Scientist: The target is an RNA polymerase sigma factor 70 region 4 type 2 domain-containing protein from Sphingomonadales: MGEPSQQLRAAYDAAMARIPVVTRAIFLMHRVDDLSYAEIAHRLSISDSAVQACVAEALGMIAAILDGGVSKRWRNTDIAPAESDLRRRYRASCQERLRALGHSEPLAWDSGCDDDLIVNIAFLQTLPAPVLETFLLSRVDGLNYRQIAKRMWTLPFVVRRRMLYVVRSLDRQPMTFEQWLRAGALAKDLTT

The starting 64-residue minibinder is: MDFSILRAAISSATSLEELLEVFRVVYRRLKRAIENGGSDDEVRELLEMVEELFDLIMRSVYYE

Predicted structure:
Amino acid sequence: MGEPSQQLRAAYDAAMARIPVVTRAIFLMHRVDDLSYAEIAHRLSISDSAVQACVAEALGMIAAILDGGVSKRWRNTDIAPAESDLRRRYRASCQERLRALGHSEPLAWDSGCDDDLIVNIAFLQTLPAPVLETFLLSRVDGLNYRQIAKRMWTLPFVVRRRMLYVVRSLDRQPMTFEQWLRAGALAKDLTT
Amino acid sequence: MDFSILRAAISSATSLEELLEVFRVVYRRLKRAIENGGSDDEVRELLEMVEELFDLIMRSVYYE
Repeated sequence: MGEPSQQLRAAYDAAMARIPVVTRAIFLMHRVDDLSYAEIAHRLSISDSAVQACVAEALGMIAAILDGGVSKRWRNTDIAPAESDLRRRYRASCQERLRALGHSEPLAWDSGCDDDLIVNIAFLQTLPAPVLETFLLSRVDGLNYRQIAKRMWTLPFVVRRRMLYVVRSLDRQPMTFEQWLRAGALAKDLTT
Repeated sequence: MDFSILRAAISSATSLEELLEVFRVVYRRLKRAIENGGSDDEVRELLEMVEELFDLIMRSVYYE
């Protein structure tokens, strides 16, 4: 029976949250999903050396925090180009998906906002205006269906249908970058 | 490249402190090998040792 220190478990969880997203995704593909370095490299279309470097970086960051130290990003010639390539491919995939959903405007990748937020805002903009307003009143303002119906001069059953429209639309929502990385092969299986 | 000393250190380390010290030594060599374009065999063997040490460290954290 094991009883690990609560402090060390909290340090491990904190370390995982601070690992750069590509490095973390590759580490989890290897350590949780039991994929070999070659399988990860194949799925992500990056070099074996980039995969090895990401796994090593993650292990070093975790160990440094468990040892009470501060971890720093590697200056590594294989990691940075792989991150840039994966980020570019993710952005292109999101733009293609959102264009198919009716979002024709270029995405604001250079706005300084997180890519996942940029993608989510663009996805919400693909919803019909009354549906989007209903969703925001529910999820941001915390109104119930009767309050929303009163605010929008409509009936509660119309509000419910608009919320059902949102729920059905969520299956078309683009993945986050980390989800996209982890689901490279699994995402294709789900679309059949 | 002769890694027998490092492997002996891995086999003899038992406490969390000992495991972390050996990890730091092997990890530093792995990082240098990756950064300086070490041979595929060298990188693979060092990475195997680092992953073995990581498993031992995590066992020590959870089952001490």

What is the site like?

Colleague: Mostly helical, with nonpolar target residues such as Phe27, Leu59 and Ile62, polar His30, Arg31 and Tyr37, and Trp74 on a loop. The binder's second and third helices lie against it. All structures and outcomes here are computational predictions, not experimental measurements.

Scientist: Each step mutates the template, the best binder so far. What about Glu51Ser with Tyr62Ser?

Colleague: The pair ranks far lower, with no reliable pose. Glu51 hydrogen-bonds to target His30 and Tyr37 and forms a salt bridge with Arg31, while Tyr62 rests against target Pro4 and Arg9. Serine is probably too short for either job.

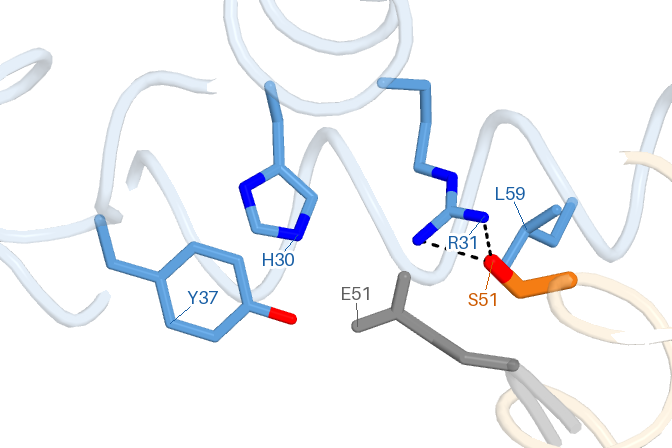
Glu51Ser, old side chain gray and new orange, with target His30, Arg31 and Tyr37 in blue. Here and below, any dashes link polar atoms that lie close in one sampled model; the text counts only contacts that most of the models share.

Scientist: Phe54Met and Ile57Val?

Colleague: They underperform badly in silico, and the binder's placement is uncertain. Phe54 nestles among target Phe27, Arg31, Leu59 and Ile62, whereas Ile57 only grazes target Leu66, so the lost ring is the likelier cause.

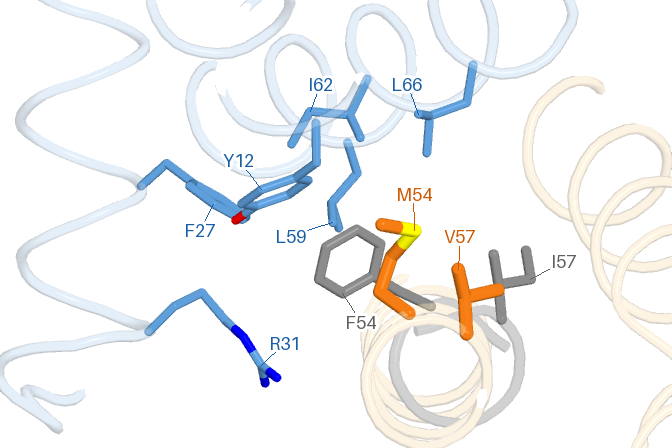
Phe54Met and Ile57Val near target Phe27, Leu59, Ile62 and Leu66.

Scientist: Leu47Ile with Tyr62Ile?

Colleague: The predicted effect is negative, again without a trustworthy pose. Leu47 lies against target Tyr37, Gln52 and Ala56. Isoleucine branches next to the backbone, which may suit these helical positions poorly.

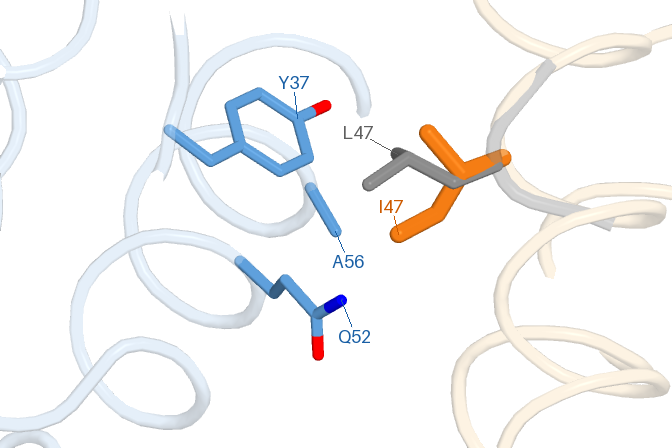
Leu47Ile beside target Tyr37, Gln52 and Ala56.

Scientist: Phe23Leu, Glu35Asp and Phe54Leu?

Colleague: That is computed to be very unfavorable, with no dependable structure. Phe23 covers target Leu59, Gly60 and Ala63, and Glu35 is peripheral. Shrinking both aromatics plausibly leaves the nonpolar surface underfilled.

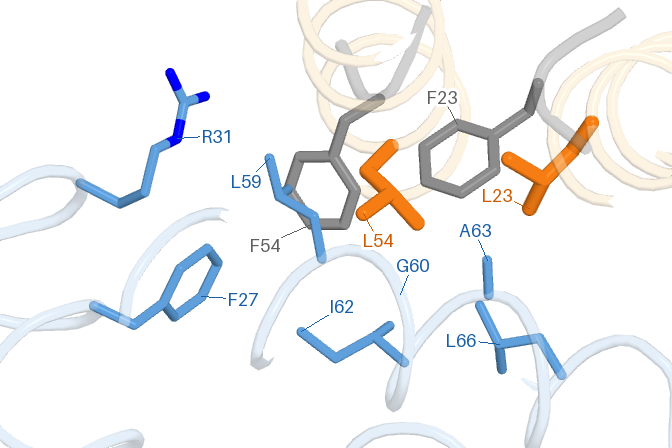
Phe23Leu and Phe54Leu with target Phe27, Leu59, Gly60 and Ala63.

Scientist: Ala9Gln, Arg24Lys and Ile34Arg?

Colleague: The modelled interaction gets much stronger, and this becomes the template. Arg34 keeps isoleucine's contacts with target Ala53 and Trp74 and adds hydrogen bonds to Ser49 and Gln52. A long stem with a polar tip seems to suit this mixed patch, though Ile34Arg isn't isolated. Lys24 preserves the salt bridge to target Asp67, and Gln9 makes no lasting contact. Binder Leu16 and Leu20 also gain packing.

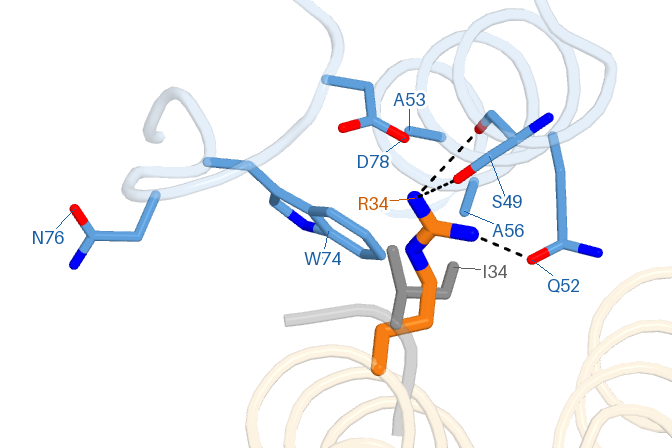
Ile34Arg among target Ser49, Gln52, Ala53 and Trp74.

Scientist: Lys24Glu with Leu47Met?

Colleague: This ranks higher, and both are carried forward. The contacts don't clearly explain why: Met47 has leucine's partners, and Glu24 gives up the bridge to target Asp67. Flexible methionine may fit better, and binder Glu21 no longer sits near that like-charged aspartate.

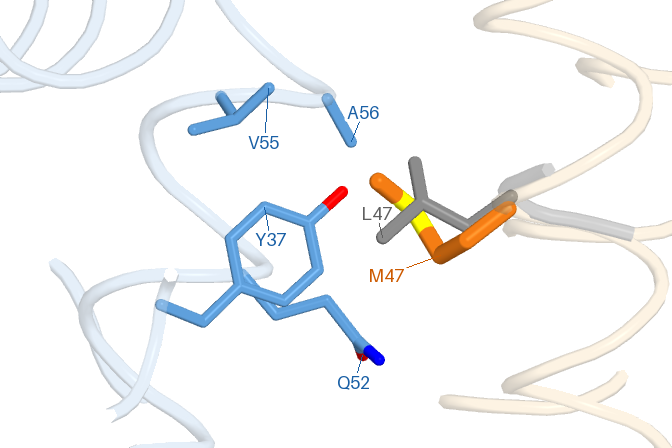
Leu47Met against target Tyr37, Gln52 and Ala56.

Scientist: Tyr27Ile, Ala33Gln and Ile57Ala?

Colleague: The predicted effect is strongly negative. Tyr27 hydrogen-bonds to the backbone of target Ala56; isoleucine cannot, and just touches target Leu59 and Gly60. Binder Leu20 and Phe23 also lose packing. Positions 33 and 57 make little or no target contact.

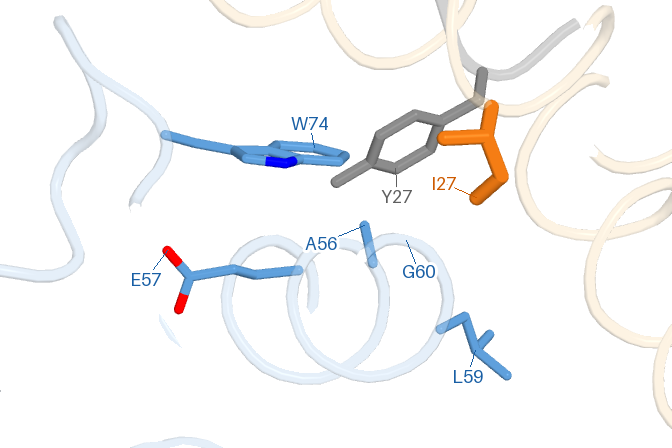
Tyr27Ile near target Ala56, Leu59 and Gly60.

Scientist: Tyr27Ile with Met47Leu?

Colleague: They underperform in silico. Leu47 keeps methionine's partners, but position 27's hydrogen bond disappears. Binder Leu20 leaves target Ala63, Leu66 and Asp67, and binder Glu24 nears Asp67, suggesting a shifted helix.

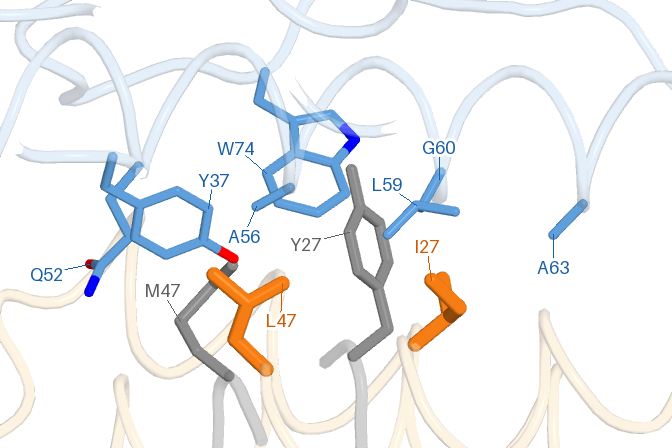
Tyr27Ile and Met47Leu with target Tyr37, Ala56 and Gly60.

Scientist: Leu20Ile and Phe54Trp?

Colleague: The modelled interaction gets much weaker. Ile20 loses all of leucine's steady contacts. Trp54 reaches target Tyr12 but leaves Phe27 and Arg31, so a larger ring apparently sits differently in that pocket.

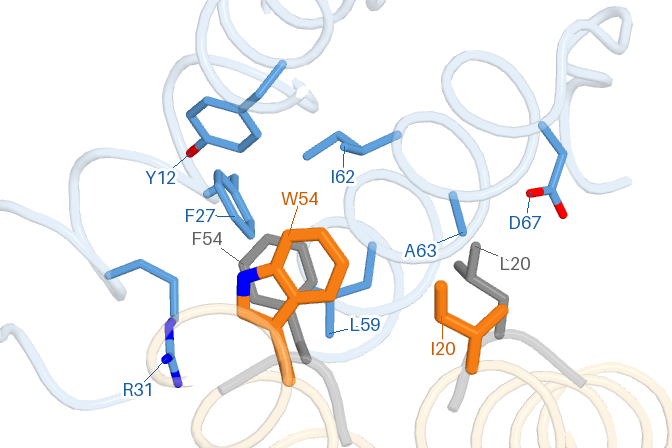
Leu20Ile and Phe54Trp with target Tyr12, Phe27, Arg31 and Asp67.

Scientist: Met1Val, Tyr27Ile and Met47Leu?

Colleague: That ranks far below the template. Tyr27's hydrogen bond and Leu20's packing go, as with the last two mutations alone. Position 1 has no lasting target contact either way, so the larger drop is unexplained.

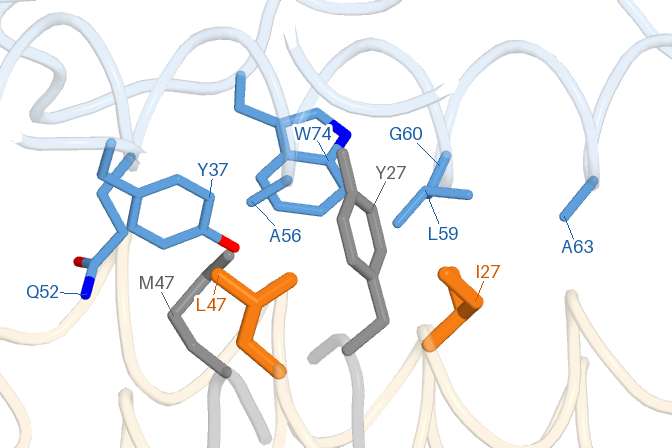
Tyr27Ile and Met47Leu near target Gln52, Ala56 and Leu59.

Scientist: Leu20Ile, Tyr27Ile and Met47Leu?

Colleague: The combination is computed to be highly unfavorable. Ile20 touches only target Leu8, and Ile27 again lacks the hydrogen bond. Binder Phe23 slips off target Leu59 and Gly60, and Arg34 loses its bond to the target's Ser49 backbone, as though the second helix seats poorly.

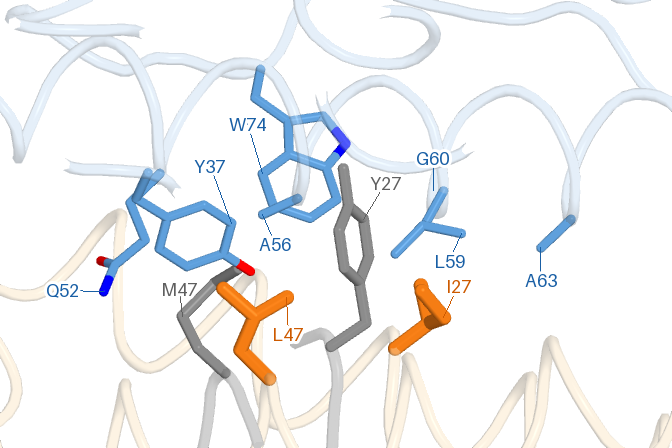
Tyr27Ile and Met47Leu with target Tyr37, Leu59 and Ala63.

Scientist: Lys31Met with Phe54Met?

Colleague: The predicted effect is negative. Met31 leans on target Trp74 as lysine does. Met54 keeps target Leu59 and Ile62 and adds Ala63, but loses Phe27 and Arg31, which a flat ring may span better.

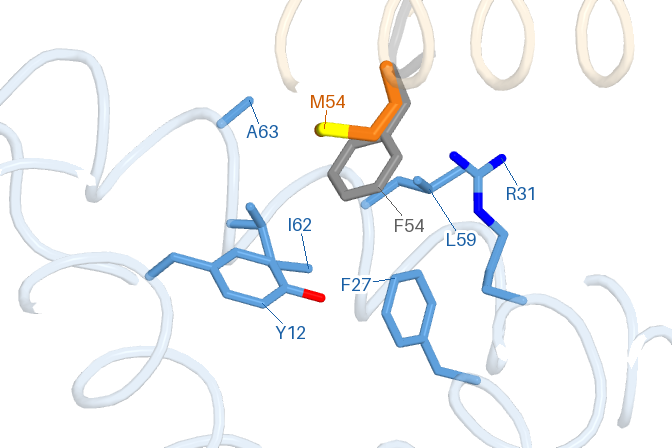
Phe54Met among target Phe27, Arg31, Leu59 and Ile62.

Scientist: Met47Leu, Phe54Leu and Tyr62Ala?

Colleague: These underperform heavily in silico, leaving no credible pose. Leucine probably underfills Phe54's pocket, and alanine lacks the ring that meets target Arg9, but their effects can't be separated.

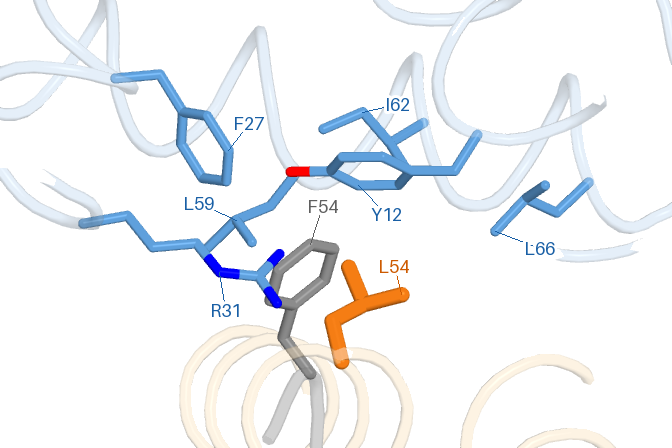
Phe54Leu near target Phe27, Leu59 and Ile62.

Scientist: Leu20Lys and Arg34Gln?

Colleague: The design ranks much lower. Lys20 gains a salt bridge to target Asp67 but abandons Ala63 and Leu66. Gln34 retains only target Trp74, losing arginine's hydrogen bonds and the salt bridge it makes to target Asp78 in the template. One new charge pair seemingly cannot repay that.

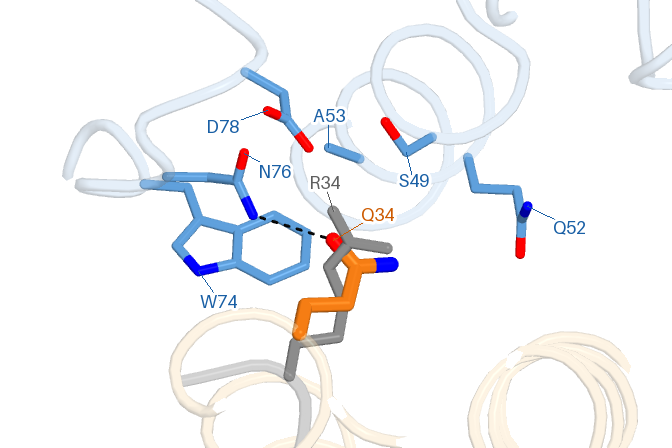
Arg34Gln with target Ser49, Gln52, Trp74 and Asp78.

Scientist: Arg34Trp, Glu51Gln and Val61Ser?

Colleague: The modelled interaction weakens sharply. Trp34 covers the same patch without arginine's polar bonds. Gln51 hydrogen-bonds to target Arg31 and Tyr37 but loses the salt bridge and His30. Ser61 trades valine's contacts with target Leu8, Arg9 and Leu66 for Ser5. Any of these could contribute.

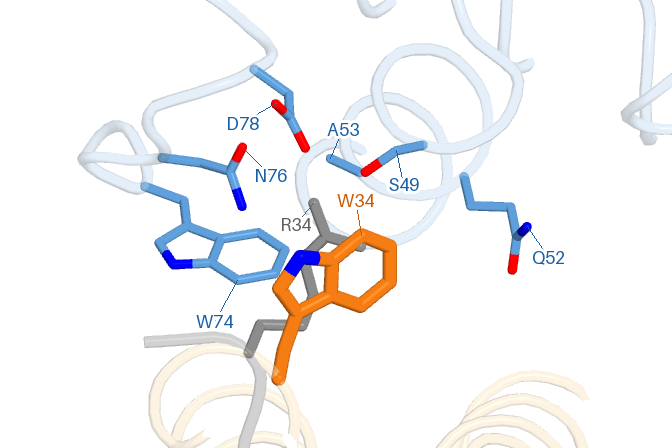
Arg34Trp beside target Ser49, Gln52, Ala53 and Trp74.

Scientist: Which design is best overall?

Colleague: The one carrying Ala9Gln, Arg24Glu, Ile34Arg and Leu47Met. It ranks far above the start, with a confidently predicted interface. Its sequence is: MDFSILRAQISSATSLEELLEVFEVVYRRLKRARENGGSDDEVRELMEMVEELFDLIMRSVYYE

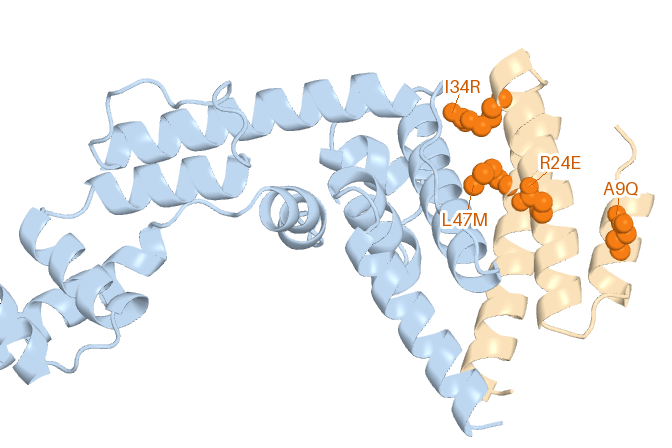
The final complex, target pale blue and binder pale orange, with side chains that differ from the start as orange spheres.

Scientist: What does this target want from a binder?

Colleague: The mutations came in groups, so single positions are inferences. The predictions favor a nonpolar center of binder Leu20, Phe23 and Phe54 over the target helix running from Leu59 to Leu66, with Met47, Val61 and Tyr62 extending the packing. They also favor polar anchors: Tyr27 bonding to the target's Ala56 backbone, Arg34 reaching target Ser49, Gln52 and Asp78, and acidic Glu51 and Asp55 facing target Arg31. A salt bridge from position 24 looks dispensable. They disfavor replacing Phe54 with methionine, leucine or tryptophan, putting isoleucine at 20 or 27, and removing the charge at 34 or 51.